# Reading an Interface: A Minibinder Against Acylphosphatase

Our target is a bacterial acylphosphatase, a small enzyme that hydrolyses acyl phosphates.

Target sequence: MAKRFVVYGRVQGVGFRYFTWKEAEKIGIKGTVRNCVDGSVEIVAEGNDEQLQDFYNWLKVGPRTASVKRVLEDYIENKRYSDFSIIHR

The starting binder, 89 residues long: QNLSEEEREKEIRYQEAKEQLKALKKILKKKAKNSGSKEFKKYADEQMMNMDMLLDRLERSKENSEKRERAVELAFDLLNGIRRILKEQ

This is the structural model for those sequences.
């Protein structure tokens, strides 16, 4: 099962991608995280329902350094990622 | 003649990431030692562990361009987040 999350707020240049990667590794989420041109952060996440719910709950809060305003989520096709990685813009 | 301009820029950025992690770790250690806040000391310990992990990843990945570039991005993202917290102190 896979979801795409788009996170809005003060979320770029504040360590958000690092802690998203660390949390994904901890939960067992595969996929990617990247900064978007509009100032948001996009995450592709693959996992089971419990993993994805735990990850979503974390994203709504984020790390201390970030200020998350909104998290949009959509189901997407599973691409069978082997790890979770930060992507260059 | 040796490296393309792009490869030279990546090498500079890689070395910068390592140096900035080492430098900020020293600053953070000093601030934690001088702080009366147990909460700040705990935060500093956690970030020093994160910085040590990234320094290790940077060293272990020095010959793999893609893996190294991911570690560099994680490093700068973490550095930016920690610096933001230190400004708020």
């Amino acid at each position: 099962m896979a979801k795409r999350f788009v996170v809005y707020g003060r979320v770029q240049g504040v360590g958000f991608r690092y802690f998203t990667w660390k949390e994904a590794e901890k939960i067992g989420i595969k996929g990617t995280v990247r900064n978007c041109v509009d100032g948001s952060v996009e995450i592709v996440a693959e996992g089971n329902d419990e993993q994805l719910q735990d990850f979503y709950n974390w994203l709504k809060v984020g790390p201390r350094t970030a200020s998350v305003k909104r998290v949009l989520e959509d189901y997407i096709e599973n691409k069978r990622y082997s790890d979770f990685s930060i992507i260059h813009r | 003649q040796n490296l393309s301009e792009e490869e030279r820029e990546k090498e500079i950025r890689y070395q910068e990431a390592k140096e900035q992690l080492k430098a900020l770790k020293k600053i953070l250690k000093k601030k934690a030692k001088n702080s009366g806040s147990k909460e700040f000391k705990k935060y500093a310990d956690e970030q020093m562990m994160n910085m040590d992990m990234l320094l290790d990843r940077l060293e272990r990945s020095k010959e793999n361009s893609e893996k190294r570039e991911r570690a560099v991005e994680l490093a700068f993202d973490l550095l930016n987040g920690i610096r933001r917290i230190l400004k708020e102190q």

The site on the target combines a helix, which presents F16, R17, Y18, F19, W21 and K22, with loop residues G13, V14, G15, R64, T65, S85, I86 and H88. The binder faces it with its second and third helices.

All structures and binding outcomes here are computed, not measured. Each mutant is built from, and compared with, the best design so far, which we call the reference.

## 1. E39S/N50D/R70Q

Suppose we are thinking of ordering E39S/N50D/R70Q. Should it bind better or worse than the starting design?

Result: Better; predicted binding improves greatly, and this mutant becomes the reference.

On binder helix 2, N50 hydrogen-bonds to target Y18 and K22. D50 keeps the hydrogen bond and packing with Y18, and its negative charge now makes a salt bridge with K22. On helix 3, Q70 gives up the arginine's salt bridge to target D83, but stays against S85 and I86 and gains a hydrogen bond to the I86 backbone. Binder position 39 makes no lasting contact either way. The new polar pairings plausibly help, though we cannot credit any one substitution.

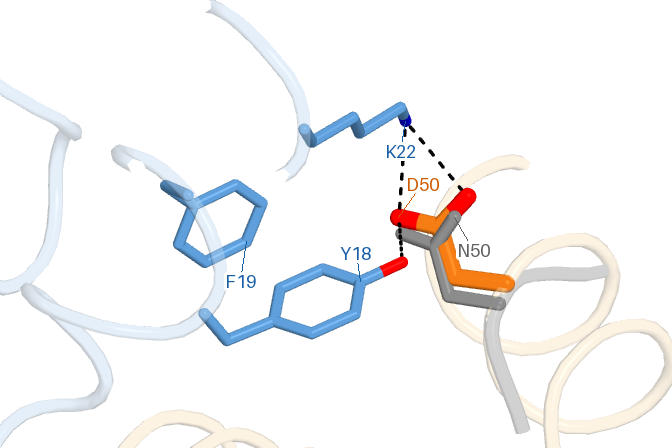
N50D beside target Y18, F19 and K22, with the old side chain gray, the new one orange and target residues blue. Dashes in these pictures mark polar contacts in a single prediction; only those that persist from model to model count as bonds in the text.

## 2. L78Y

Is L78Y tolerated without loss of affinity?

Result: No, much of the predicted affinity is lost.

L78, on binder helix 3, lies against two target rings, Y18 and F19. Tyrosine keeps only Y18, and binder E73 loses its contact with target I86. A long, rigid ring probably fits poorly here and nudges the helix.

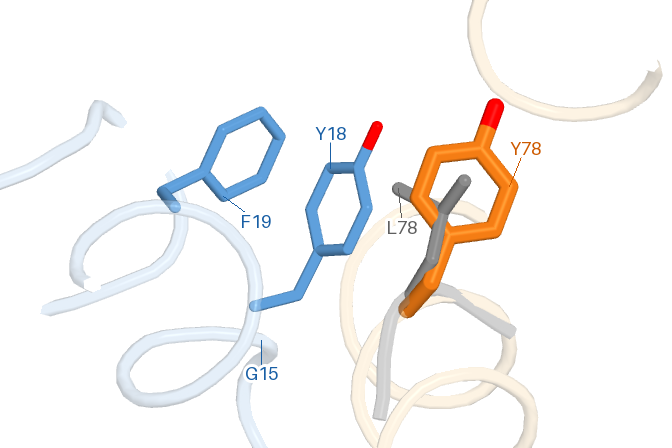
L78Y beside target G15, Y18 and F19.

## 3. D50V

How would you classify the effect of D50V on affinity: enhancing, neutral or detrimental?

Result: Strongly detrimental, by prediction.

Valine can offer neither the hydrogen bond to target Y18 nor the salt bridge to K22. No reliable bound arrangement emerges, so blaming those losses is an inference from chemistry.

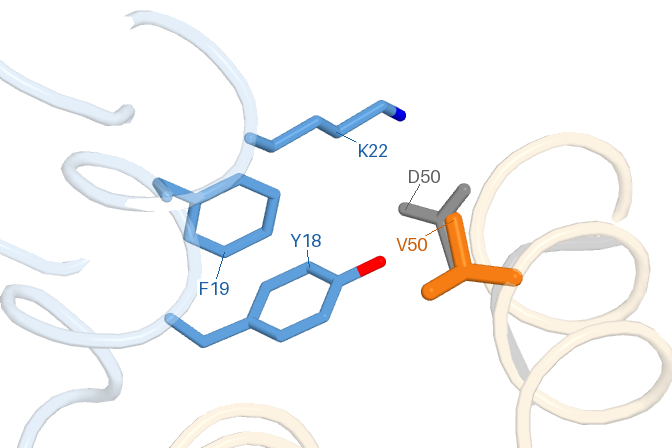
D50V overlaid on the reference pose, with target Y18, F19 and K22.

## 4. M53R

Would M53R hurt the binder's grip on the target?

Result: Yes, it is expected to weaken binding greatly.

M53, on binder helix 2, rests its flexible, nonpolar chain on target Y18 and W21. Arginine only grazes Y18 and K22. The likely costs are lost packing on the rings and a positive charge brought near a lysine.

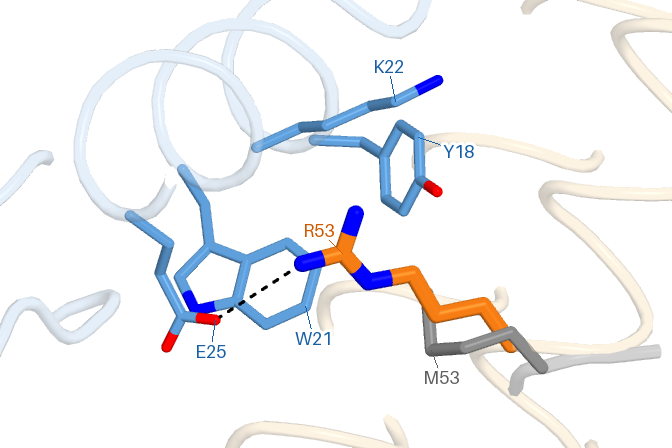
M53R with target Y18, W21, K22 and E25.

## 5. L78D

If we order L78D, should it bind better or worse than the reference?

Result: Worse; predicted binding drops steeply.

A short, charged side chain replaces the leucine that covers target Y18 and F19. The mutant's placement is uncertain, but burying a carboxylate against these rings would presumably strip away its water with little in return.

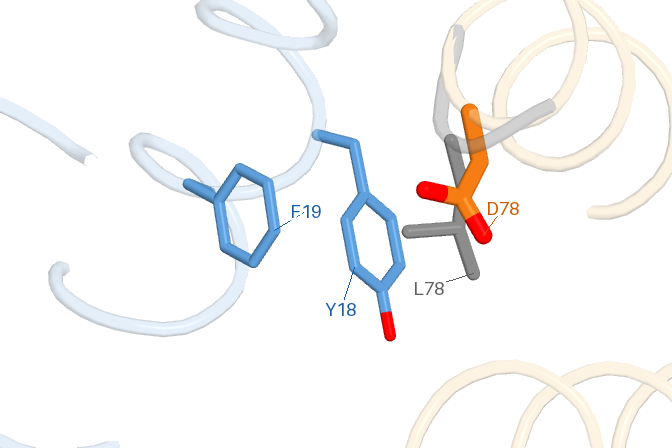
L78D facing target Y18 and F19.

## 6. L74V

Can the binder accept L74V without losing affinity?

Result: No, computed affinity falls sharply.

L74, on binder helix 3, spans Y18 and W21 on the target helix and I86 in a target loop. Valine is also hydrophobic but is one carbon shorter, and may not reach all three. We have no dependable structure to confirm this.

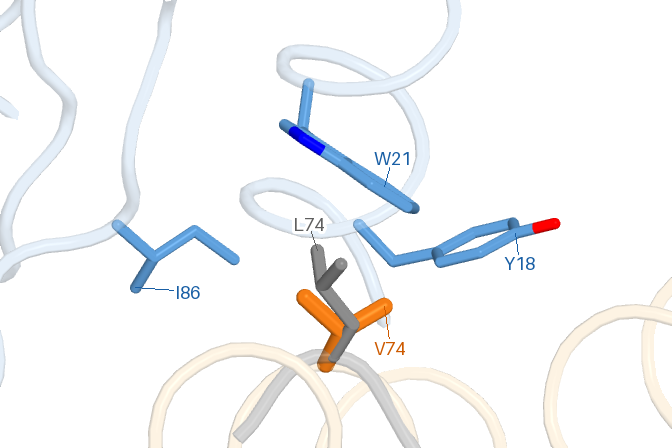
L74V among target Y18, W21 and I86.

## 7. D50W

Is D50W enhancing, neutral or detrimental?

Result: Detrimental, with a large predicted loss.

Tryptophan, like valine, removes the charge that pairs with target K22, and again the binder cannot be placed with confidence. Since small and large hydrophobic residues both fare badly, the spot beside Y18 and K22 seems to call for a polar partner.

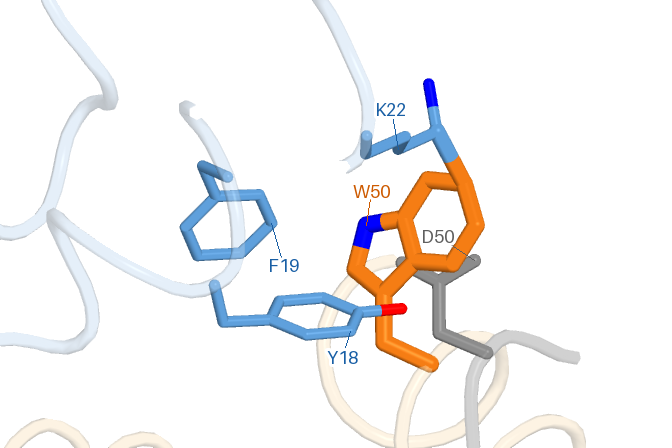
D50W beside target Y18, F19 and K22.

## 8. Q70D

Would Q70D loosen the binder's hold?

Result: Yes, modelled binding is much weaker.

Binder Q70 reaches the backbone of target I86 with a hydrogen bond. Aspartate is shorter, lacks the amide's donor group, and merely brushes S85, I86 and H88. Its charge may also be unwelcome near target D83.

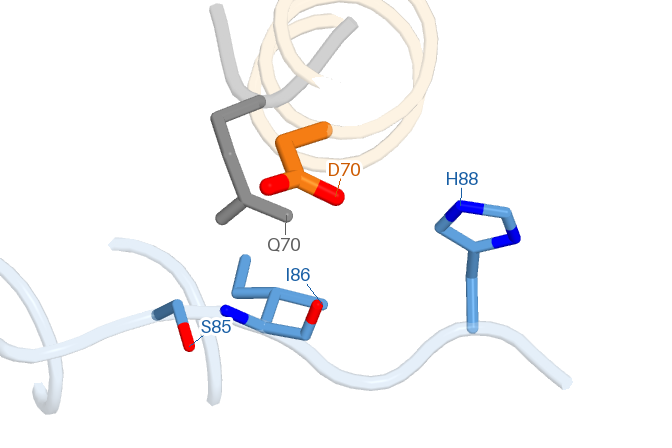
Q70D alongside target S85, I86 and H88.

## 9. L54F

Say we are considering L54F. Does it bind better or worse than the reference?

Result: Far worse, according to the prediction.

L54, on binder helix 2, sits against target Y18. Phenylalanine could stack on a tyrosine in principle, but several binder side chains already surround this one. Crowding is a reasonable guess, although no trustworthy pose is available to test it.

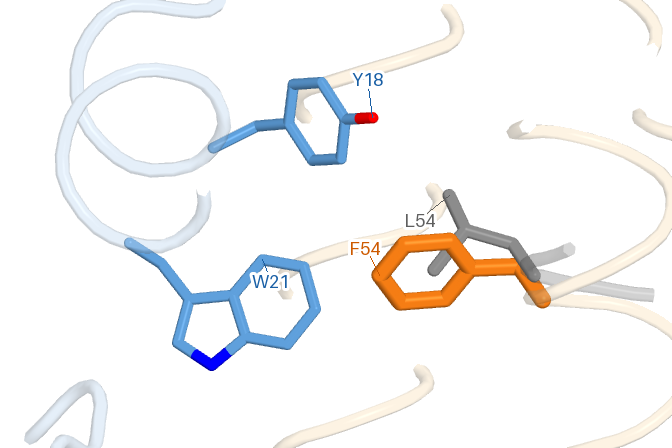
L54F near target Y18 and W21.

## 10. L74F

Is L74F tolerated with affinity intact?

Result: No, predicted affinity drops a long way.

F74 keeps the leucine's target partners, Y18, W21 and I86, and adds R17, while binder E73 comes away from I86. These contacts do not readily explain so large a loss. Taken with L74V, it suggests a space closely matched to leucine's shape.

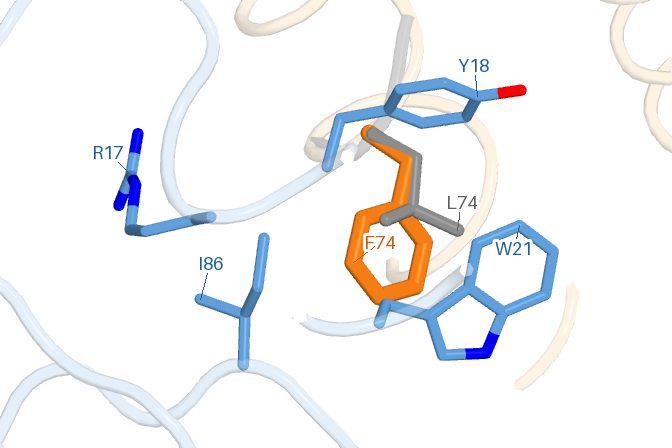
L74F among target R17, Y18, W21 and I86.

## 11. S65P

Where does S65P belong: enhancing, neutral or detrimental?

Result: Neutral; predicted binding is about the same.

Position 65 lies in a binder loop, where neither serine nor proline keeps contact with the target. Proline restricts the backbone, apparently with little consequence here. The reference keeps S65.

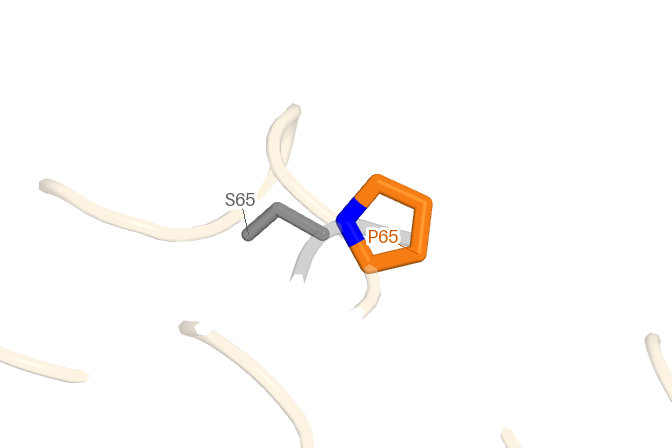
S65P, with no target residue close enough to draw.

## 12. G81A

Would G81A hurt the binder's grip?

Result: No, it is predicted to improve it, and A81 joins the reference.

G81, on binder helix 3, only skims target V14, G15 and T65. Alanine's contacts are also light but extend to F19, while binder M53 loses its packing on Y18. The contacts alone say little about the gain. The methyl group may fill a small gap, and alanine generally steadies a helix better than glycine.

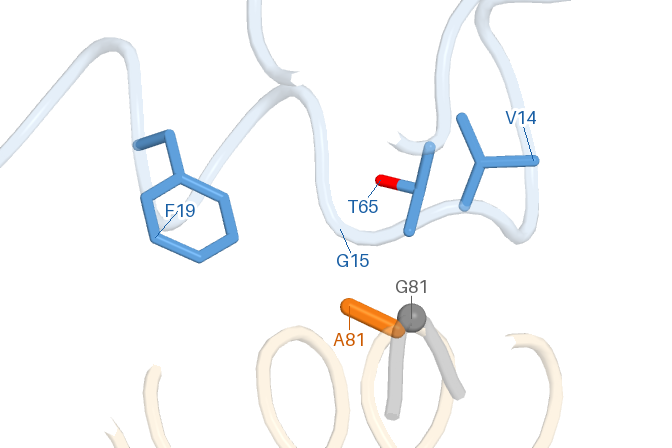
G81A facing target V14, G15, F19 and T65.

## 13. L78V/N80H/A81W

If we order L78V/N80H/A81W, should we expect better or worse binding?

Result: Worse; computed binding drops greatly.

All three sit on binder helix 3. Valine shortens the reach toward target Y18 and F19, histidine replaces an asparagine resting on G13, and tryptophan puts a double ring where a methyl sits. A clash at 81 is plausible, but with an unresolved pose and three substitutions we cannot assign blame.

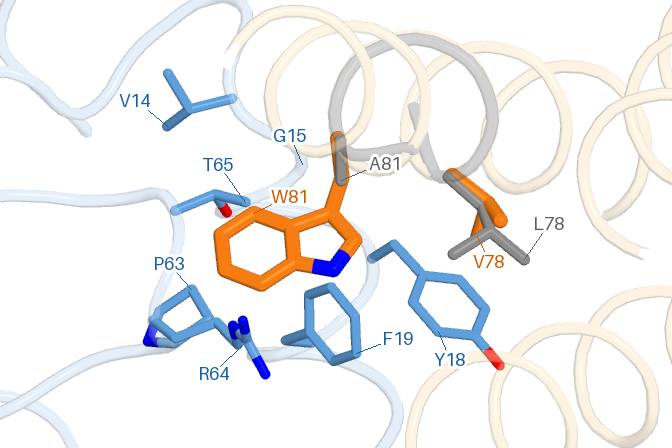
A81W and L78V overlaid on the reference pose, near target V14, Y18, F19 and T65.

## 14. Q70K/L74F/A81G

Does the binder tolerate Q70K/L74F/A81G without loss of affinity?

Result: No, the predicted loss is large.

Lysine replaces the glutamine bonded to target I86, phenylalanine adds bulk by Y18 and W21, and glycine removes the methyl near F19. No convincing complex emerges. Earlier mutants favor both L74 and A81, so we learn little about K70 itself.

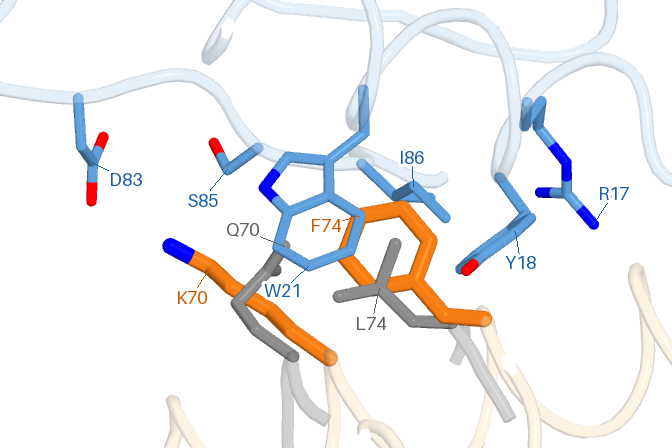
L74F and Q70K near target Y18, W21, D83, S85 and I86.

## 15. Q70E

Would you call Q70E enhancing, neutral or detrimental?

Result: Detrimental; modelled affinity is far lower.

Glutamate matches glutamine in length and still touches target S85, but loses the packing and backbone hydrogen bond with I86. Binder M53 regains target Y18 and binder E73 forms a salt bridge with R17, without making up the difference. Both acids fare badly at 70, which points to charge or the missing donor more than length.

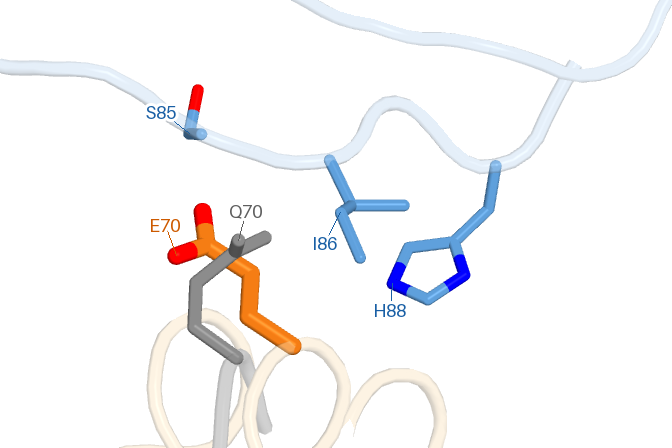
Q70E alongside target S85, I86 and H88.

## 16. Y43W/Q47M/A81V

Would Y43W/Q47M/A81V weaken the binder's hold?

Result: Yes, binding is expected to weaken.

On binder helix 2, W43 loses the tyrosine's contact with target R64, while M47 settles against F19, which glutamine only grazes. V81 presses on target V14, G15, F19 and T65. Meanwhile binder L54, E73 and D77 lose their packing on target Y18, I86 and G15, respectively. Added bulk may lever the helices away, though these substitutions cannot be separated.

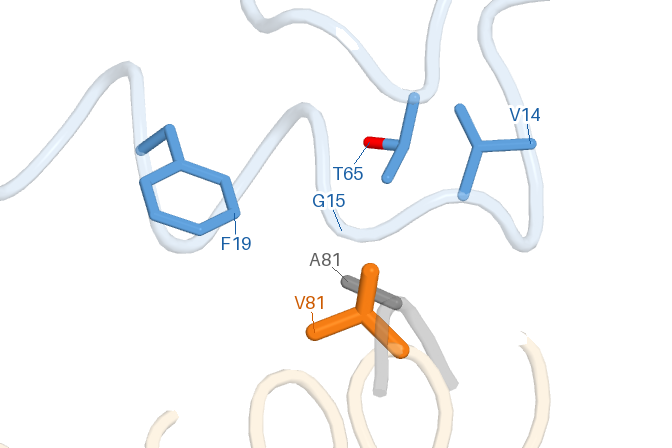
A81V facing target V14, G15, F19 and T65.

## 17. R84V

Suppose we order R84V. Does it bind better or worse than the reference?

Result: Better; predicted binding improves, and V84 joins the reference.

R84, on binder helix 3, lies against target R10, V14 and T65, bringing two positive charges together. Valine keeps V14 and T65 and no longer meets R10. It probably relieves repulsion while preserving useful packing.

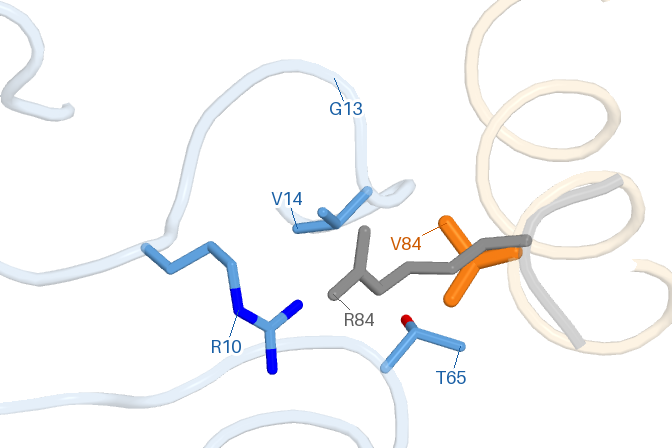
R84V with target R10, G13, V14 and T65.

## What this target wants

The best design overall carries E39S/N50D/R70Q/G81A/R84V. It is predicted to bind far better than the starting design, and its interface is modelled with confidence.

Final sequence: QNLSEEEREKEIRYQEAKEQLKALKKILKKKAKNSGSKSFKKYADEQMMDMDMLLDRLERSKENSEKREQAVELAFDLLNAIRVILKEQ

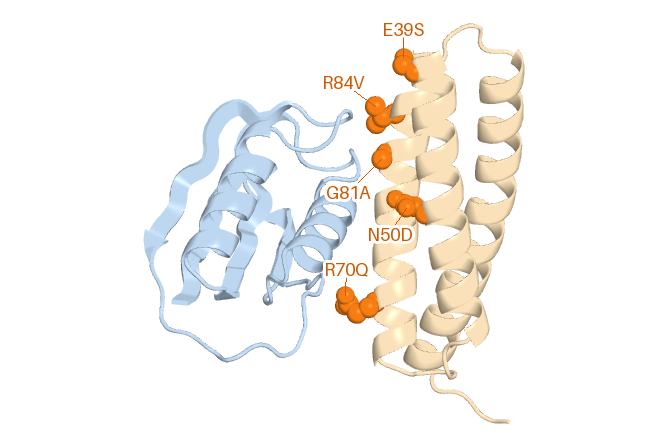
The whole final complex, with the target pale blue, the binder pale orange and side chains that differ from the start as orange spheres.

The predictions favor a closely fitted hydrophobic center, with binder M53, L54, L74 and L78 against target Y18, F19, W21 and I86. Around it they favor aspartate at 50, for target Y18 and K22, and a neutral glutamine at 70, for the I86 backbone. Binder D77 pairs with target R17 and hydrogen-bonds to the backbone of R17 and Y18, though no mutant tests it. Toward target V14 and T65, small nonpolar residues do best: alanine at 81 and valine at 84.

The same predictions argue against charge at binder positions 53 and 78, aromatic rings in place of the central leucines, a shorter side chain at 74, hydrophobic residues at 50, acids at 70, and a positive charge at 84 beside target R10.